The target is a DUF4783 domain-containing protein from Bacteroidota, and the sequence used here may be just one domain of it. Its binding site lies mostly across beta strands, which present tyrosines alongside acidic and basic side chains.

Target sequence: MKNLIFLMFLVPAIAFANNQQNNPALEAISTALGAGDVNALSKYLADNVEISIQDKEQTYAKAKAMEVLKGFFDSNKPKAFAQVHKGQSRENSDQYCIGNLSATAGSYRVYLYLKVNGSNISIQEMRFDKE

The starting design, a helical minibinder of 94 residues: SEALEELIKKLEEATERILKFEPELEKEFEEFIKEVAKRAKEIEEEEEDEEEEEELLEEIEERKQKYGKVGSELIDVFFKKVKRLVKEFFEKLQ

This is the structural model for those sequences.
Amino acid sequence: MKNLIFLMFLVPAIAFANNQQNNPALEAISTALGAGDVNALSKYLADNVEISIQDKEQTYAKAKAMEVLKGFFDSNKPKAFAQVHKGQSRENSDQYCIGNLSATAGSYRVYLYLKVNGSNISIQEMRFDKE
Amino acid sequence: SEALEELIKKLEEATERILKFEPELEKEFEEFIKEVAKRAKEIEEEEEDEEEEEELLEEIEERKQKYGKVGSELIDVFFKKVKRLVKEFFEKLQ
Repeated sequence: MKNLIFLMFLVPAIAFANNQQNNPALEAISTALGAGDVNALSKYLADNVEISIQDKEQTYAKAKAMEVLKGFFDSNKPKAFAQVHKGQSRENSDQYCIGNLSATAGSYRVYLYLKVNGSNISIQEMRFDKE
Repeated sequence: SEALEELIKKLEEATERILKFEPELEKEFEEFIKEVAKRAKEIEEEEEDEEEEEELLEEIEERKQKYGKVGSELIDVFFKKVKRLVKEFFEKLQ
């Protein structure tokens, strides 16, 4: 054999996809947060979602949660959202994400709790703490 | 009372939620939350004043500080939520 082409393409990193956890829902949520896109977020909001903004916390039905989030984004226009920490429960697929939301009035530390029921992923808790 | 029952339910839910990610803390957090619930009940039933309410809130903050210097930001989120829930319960007593 040996037409002498050294194969440098085989990237064994495929076996380590754990460093690129494929989570389309979280990526869509991250994109929506960075754009302040409440309609895109609504696809992932639970029927009742707990929202805390600057230590004011309440559980809202989905439609009211959308109004609350719109008011927040109108006053704090997002520029970007970056994931900082994330994790998954060992016993089920529930997830959390902690990230930074850059907005016109400053930055917010964001906590998201995602409940996973089969293929259905929903935001059950969102917390926005000003940095 | 109804407000106390709601507080206890929300504290248990918050605890169950964090223990999905920090299961090794189960005994410690469950014991702490039971003490918080017991103190809140005593304050309500004995009609204790705002000084006793503030003492419980400060105790929660002190417990949070034990974890915040080394700990996961997730644990910080948990204690902030516990403090908020207890504070909201006391506001309903006013």

Nothing here is measured in a lab: every structure and every outcome is a computer prediction.

The binder meets the target with helices 1 and 4. Helix 1 contributes Arg17, Lys20 and Phe21, while helix 4 contributes Glu73, Leu74, Val77, Lys81 and Arg84. Each design is made from, and compared with, the best one so far, which we call the parent sequence. Swaps are always in the binder, and they carry forward only when they improve the prediction.

We begin with phenylalanine 21 to leucine, in helix 1. Carrying this swap, the binder is greatly impaired in predicted binding. The phenylalanine ring rests against the target's Gln88, Ser89, Asp94, Gln95, Tyr96 and Tyr113. With leucine, the binder cannot be placed reliably, so we have no new contacts to inspect. Plausibly, a smaller, branched side chain cannot cover the surface that the flat ring does.

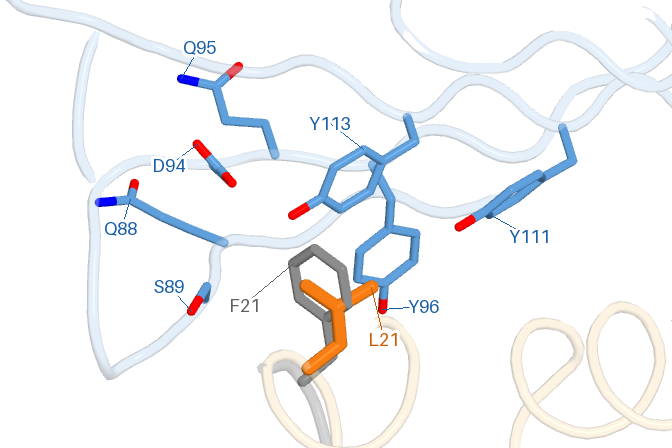
Phenylalanine 21 to leucine, with the old side chain gray, the new one orange, and target residues including Ser89, Tyr96 and Tyr113 blue. These views use one predicted model apiece and draw its polar contacts as dashes; a bond that most other predictions lack is treated as absent in the text.

Now take glutamate 88 to asparagine, in helix 4. The predicted affinity is an improvement over the parent sequence. The glutamate only grazes target Glu57, and the asparagine makes no lasting contact in this model, so the contacts explain little. Removing a negative charge near an acidic residue may help. Asn88 is carried forward.

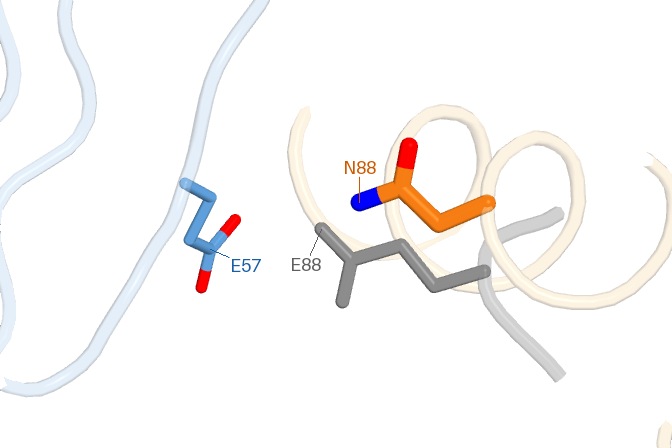
Glutamate 88 to asparagine, with target Glu57.

Once we swap lysine 81 to glutamine, in helix 4, the binder is predicted to hold the target far more loosely. The lysine forms salt bridges, pairings of opposite charges, with target Glu50 and Glu125. Neutral glutamine loses both and simply leans on target Arg127. Binder Arg84 picks up contacts with target Ser52 and Asp129, but these apparently cannot compensate.

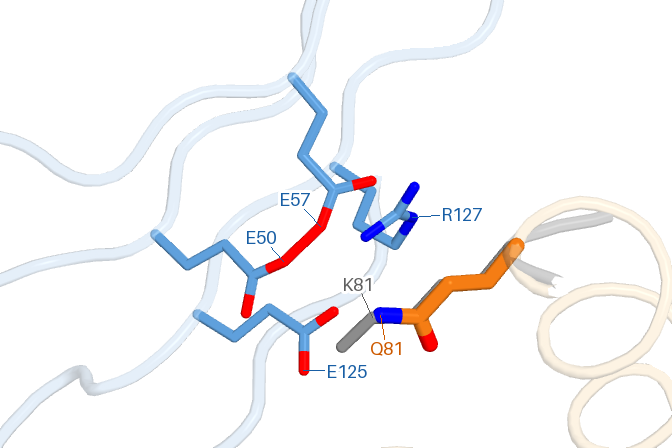
Lysine 81 to glutamine, with target Glu50, Glu57, Glu125 and Arg127.

The next design combines lysine 20 to leucine, in helix 1, with arginine 84 to threonine, in helix 4. Frankly, this mutant looks like an improvement in predicted binding. Leu20 gives up a salt bridge to target Asp94 and a hydrogen bond to Tyr113, but keeps the backbone hydrogen bond to Ser89 and settles against Asn92, Asp94 and Tyr113. It also removes a positive charge near target Lys115.

Thr84 trades a salt bridge with target Asp55 for hydrogen bonds to Asp55 and Arg127. Elsewhere, binder Lys10 and Lys87 gain salt bridges to target Glu57 and Asp55, respectively. Closer packing and less repulsion may both contribute, but we cannot credit either swap alone. Both join the parent sequence.

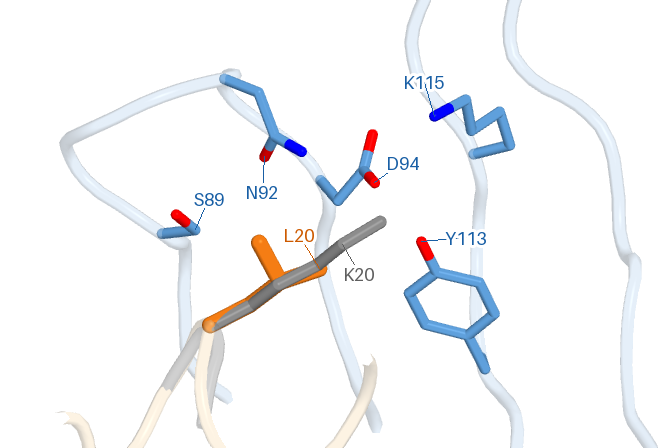
Lysine 20 to leucine, with target Ser89, Asn92, Asp94, Tyr113 and Lys115.

For valine 77 to threonine together with lysine 81 to glutamine, both in helix 4, the computed binding outcome is a large loss. Threonine sits against target Tyr111 as valine does. Gln81 hydrogen-bonds to target Glu125, but the salt bridges are gone. Since the glutamine swap is costly by itself, it could account for the result, leaving the threonine's effect unknown.

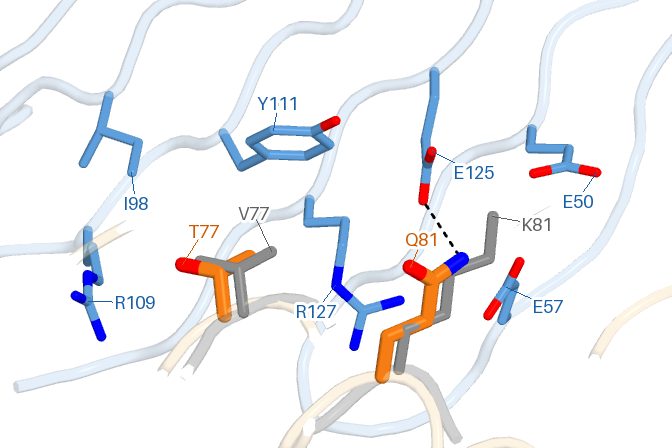
Valine 77 to threonine and lysine 81 to glutamine, with target residues including Glu50, Tyr111 and Glu125.

Carrying lysine 81 to leucine, the binder is impaired in modelled binding. Leucine lies against target Arg127 and offers no charge to Glu50 or Glu125. The decline is smaller than with glutamine, perhaps because binder Val77 gains contact with target Ile98 and Arg109 while binder Lys80 pairs with target Asp55.

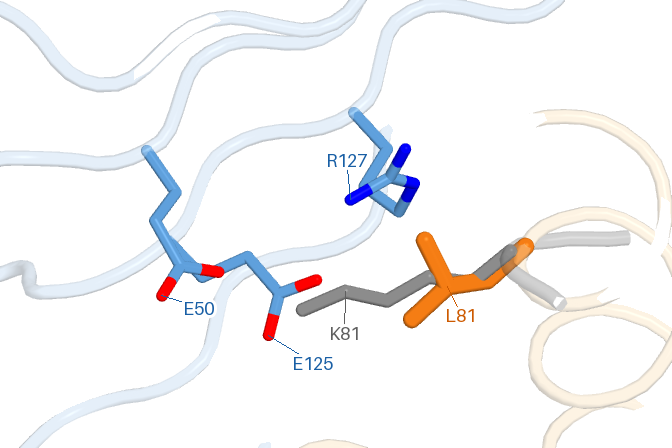
Lysine 81 to leucine, with target Glu50, Glu125 and Arg127.

Consider valine 70 to leucine, in helix 3, paired with lysine 81 to glutamine. The expected affinity shows a steep decline from the parent sequence. Neither side chain at position 70 keeps in contact with the target. Gln81 again has a hydrogen bond to target Glu125 in place of the salt bridges, making it the likelier cause.

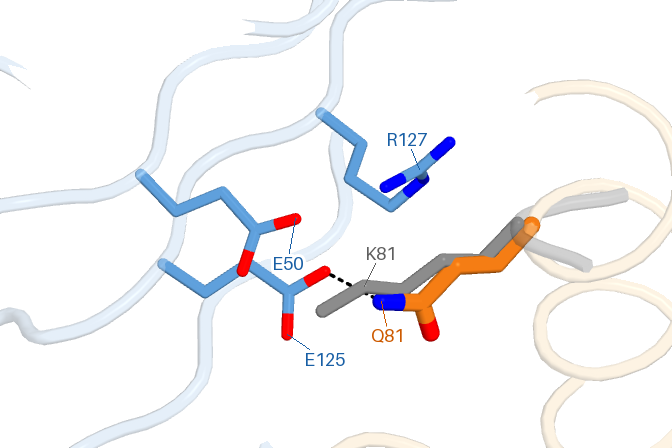
Lysine 81 to glutamine, with target Glu50, Glu125 and Arg127.

Once we change phenylalanine 21 to glutamine, the binder is expected to bind much more weakly. No trustworthy arrangement of the complex emerges. We can only infer that a flexible, polar amide is a poor substitute for a ring lying against target Tyr96 and Tyr113.

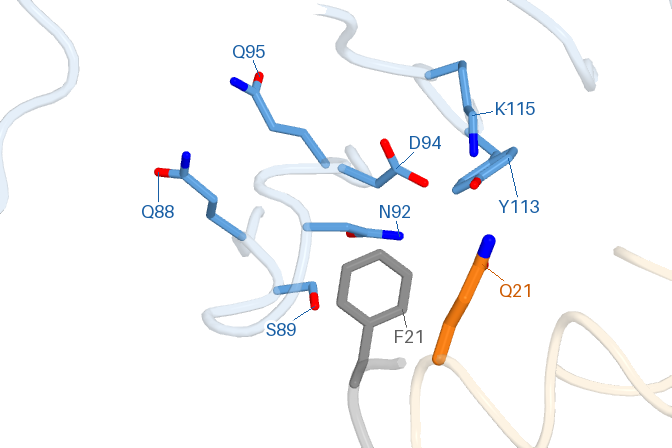
Phenylalanine 21 to glutamine, overlaid on the parent's pose, with target residues including Gln88, Ser89, Asp94 and Tyr113.

Next come threonine 84 to glutamine and lysine 87 to histidine, together in helix 4. This mutant looks like a step backward in predicted binding. Gln84 hydrogen-bonds to target Ser52, Arg127 and the backbone of Asp55. His87, however, loses the salt bridge to target Asp55, and binder Lys10 loses its bridge to target Glu57. Histidine is mostly uncharged at neutral pH, and the lost charge pairs may outweigh the new contacts, though the swaps are not tested separately.

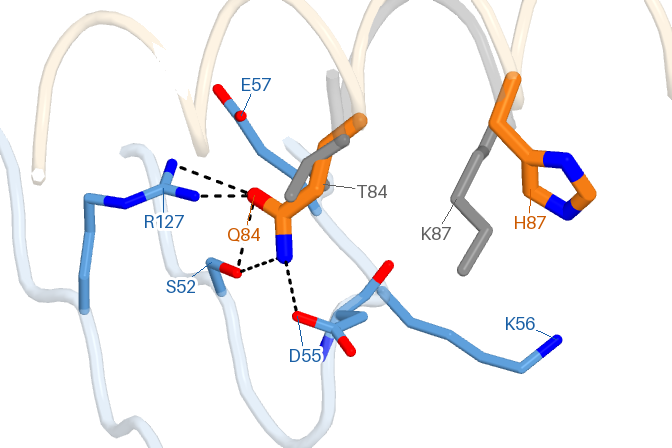
Threonine 84 to glutamine and lysine 87 to histidine, with target residues including Ser52, Asp55 and Arg127.

For arginine 17 to methionine, in helix 1, plus lysine 87 to tyrosine, the modelled binding outcome is a heavy loss against the parent sequence. Arg17 pairs with target Glu50 and Glu125, the same acids that binder Lys81 engages. Methionine touches target Tyr111 and Tyr113 but cannot form those bridges, and Tyr87 lets go of target Asp55. Each swap removes a positive charge facing acidic residues, so both may share the blame.

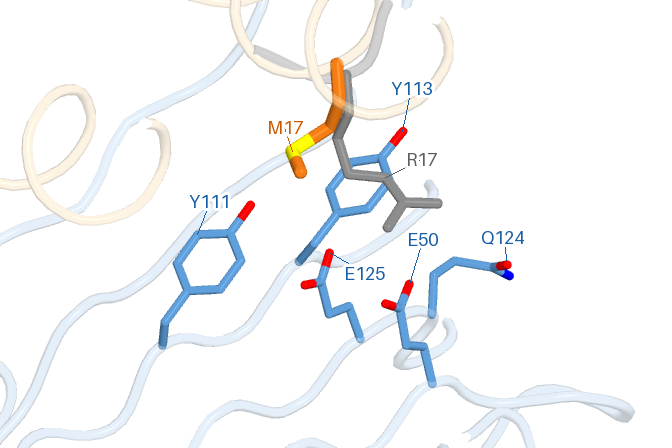
Arginine 17 to methionine, with target residues including Glu50, Tyr111, Tyr113 and Glu125.

Carrying lysine 69 to glutamine, in helix 3, the binder is essentially unchanged in predicted binding. Neither residue has a persistent target contact, which suggests that the cost of removing a charge depends on where it sits. The parent sequence keeps its lysine.

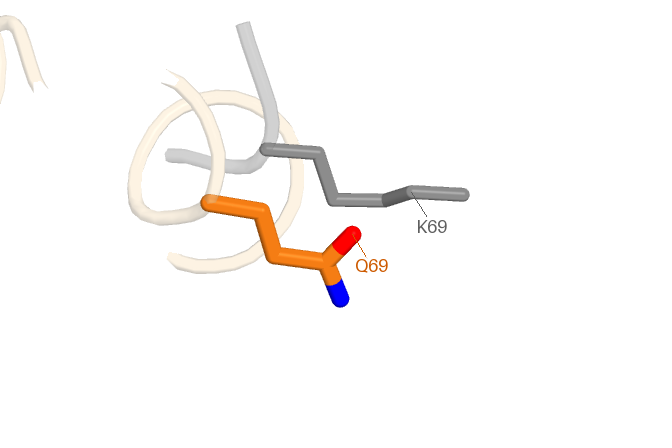
Lysine 69 to glutamine, with no target residue near enough to draw.

Now apply lysine 81 to glutamine alone to the current parent sequence. The computed affinity declines sharply. The salt bridges to target Glu50 and Glu125 give way to a hydrogen bond with Glu125 and contact with Arg127. With no accompanying swap, this is good evidence that a neutral hydrogen bond does not replace the charge here.

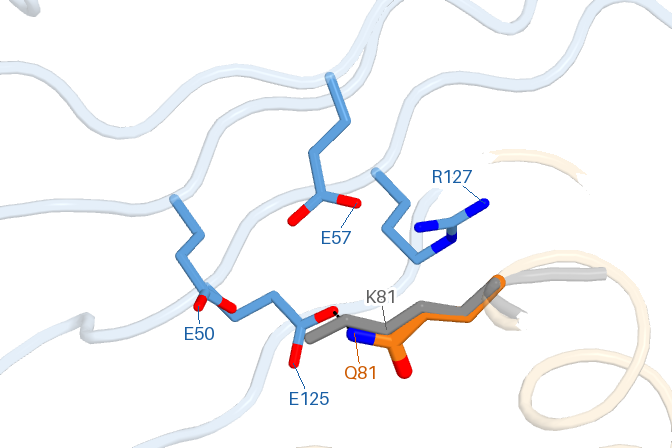
Lysine 81 to glutamine, beside target Glu50, Glu57, Glu125 and Arg127.

Once we combine phenylalanine 21 to tryptophan with glutamate 73 to aspartate, in helix 4, the binder is predicted to bind more loosely. Tryptophan still lies against target Ser89, Gln95, Tyr96 and Tyr113, but loses Gln88 and Asp94, and binder Leu20 loses its backbone hydrogen bond to target Ser89. The shorter Asp73 keeps the salt bridge to target Arg109 but no longer reaches His85. The bulkier ring, the shorter acid or both could be responsible.

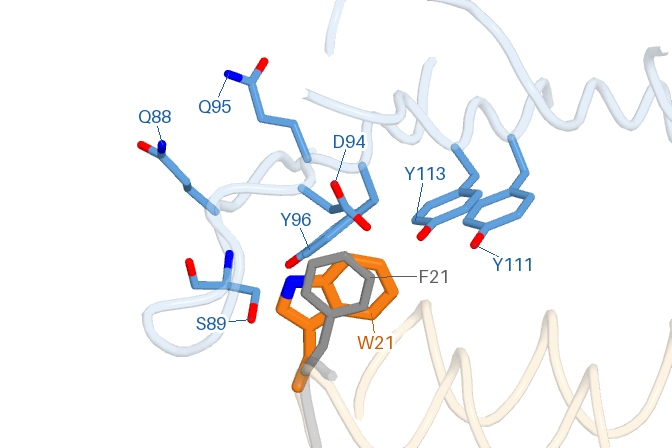
Phenylalanine 21 to tryptophan, with target residues including Ser89, Gln95, Tyr96 and Tyr113.

Another design pairs phenylalanine 21 to leucine with lysine 80 to tyrosine, in helix 4. Honestly, it looks like a long step backward in computed binding. Leu21 retains target Ser89, Tyr96 and Tyr113 but loses Gln88, Asp94 and Gln95. Where Lys80 only brushes the target, Tyr80 hydrogen-bonds to its Asp55 and rests against Asp129. Given how leucine 21 fares alone, the missing ring is the probable cause.

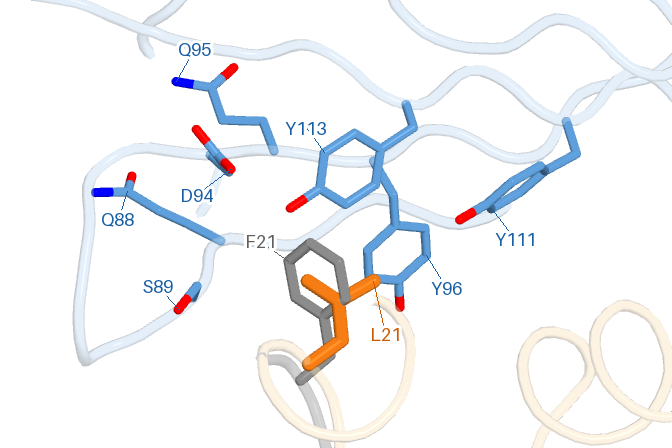
Phenylalanine 21 to leucine, with target residues including Gln88, Asp94, Gln95 and Tyr96.

For arginine 17 to asparagine, the predicted binding outcome is a loss. Asparagine keeps contact with target Tyr113, but it is short and neutral, and the salt bridges to Glu50 and Glu125 disappear. This single swap suggests that arginine's charge and reach matter in their own right.

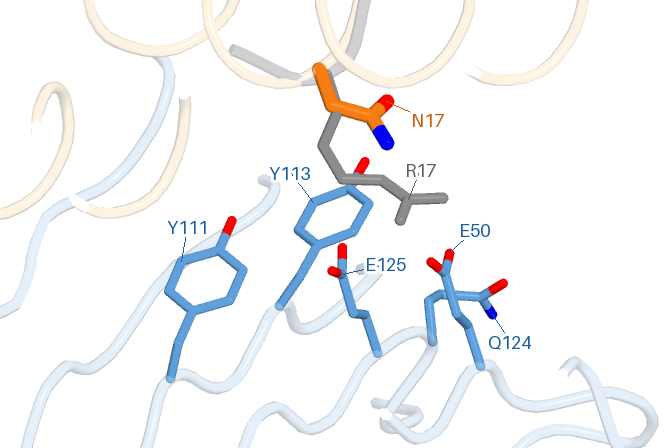
Arginine 17 to asparagine, with target residues including Glu50, Tyr113 and Glu125.

Carrying arginine 17 to glutamate and lysine 81 to arginine, the binder is impaired in expected binding. Glu17 hydrogen-bonds to target Tyr111, but forfeits its position's salt bridges and puts a negative charge near target Glu125. Arg81 preserves the bridges to target Glu50 and Glu125, though it sits close to the target's positive Arg127. The charge reversal is a reasonable suspect, but we cannot tell whether arginine alone would serve at position 81.

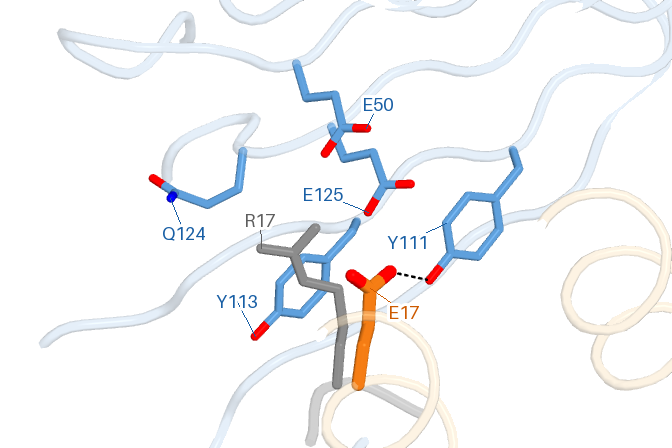
Arginine 17 to glutamate, with target residues including Glu50, Tyr111 and Glu125.

Take arginine 63 to glutamine, in helix 3. The predicted affinity shows no real departure from the parent sequence. The binder shifts its position on the target, but neither side chain makes a stable contact, and the swap is not kept.

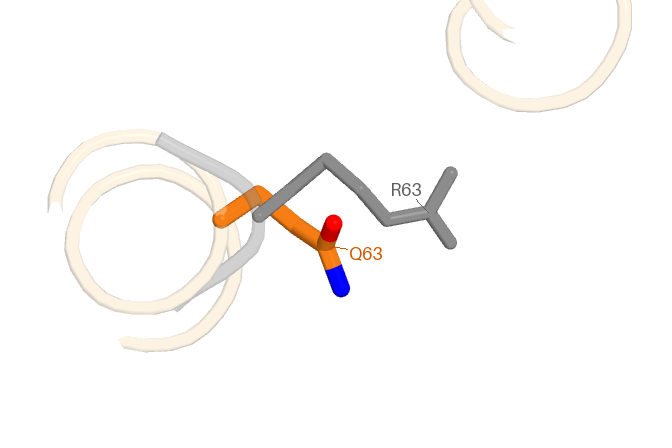
Arginine 63 to glutamine, with no target residue near enough to draw.

The best design overall therefore carries lysine 20 to leucine, arginine 84 to threonine and glutamate 88 to asparagine. Its predicted binding is far better than that of the starting design, and its interface is modelled with confidence. In this complex, binder Asn88 hydrogen-bonds to the backbone of target Glu57.

Final sequence: SEALEELIKKLEEATERILLFEPELEKEFEEFIKEVAKRAKEIEEEEEDEEEEEELLEEIEERKQKYGKVGSELIDVFFKKVKTLVKNFFEKLQ

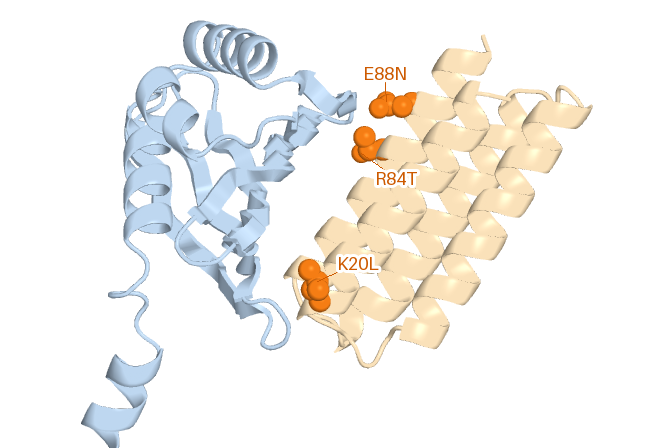
The whole final complex, with the target pale blue, the binder pale orange, and side chains that differ from the start as orange spheres.

What, then, does this target want? The predictions favor phenylalanine at binder position 21, spread across the surface around target Tyr96 and Tyr113. They also favor long, positive side chains, arginine at 17 and lysine at 81, facing target Glu50 and Glu125. In the best design, binder Leu74 and Val77 cover target Tyr111, binder Glu73 reaches target His85 and Arg109, and binder Lys87 pairs with target Asp55, although none of these is tested alone.

Around that core, the predictions favor neutral side chains: leucine at 20 with threonine at 84, and asparagine at 88. They argue against replacing the ring at 21 with a smaller or polar side chain, and against removing the positive charge at 17 or 81, even in exchange for a hydrogen bond. The swaps at 63 and 69, away from the interface, offer no predicted gain.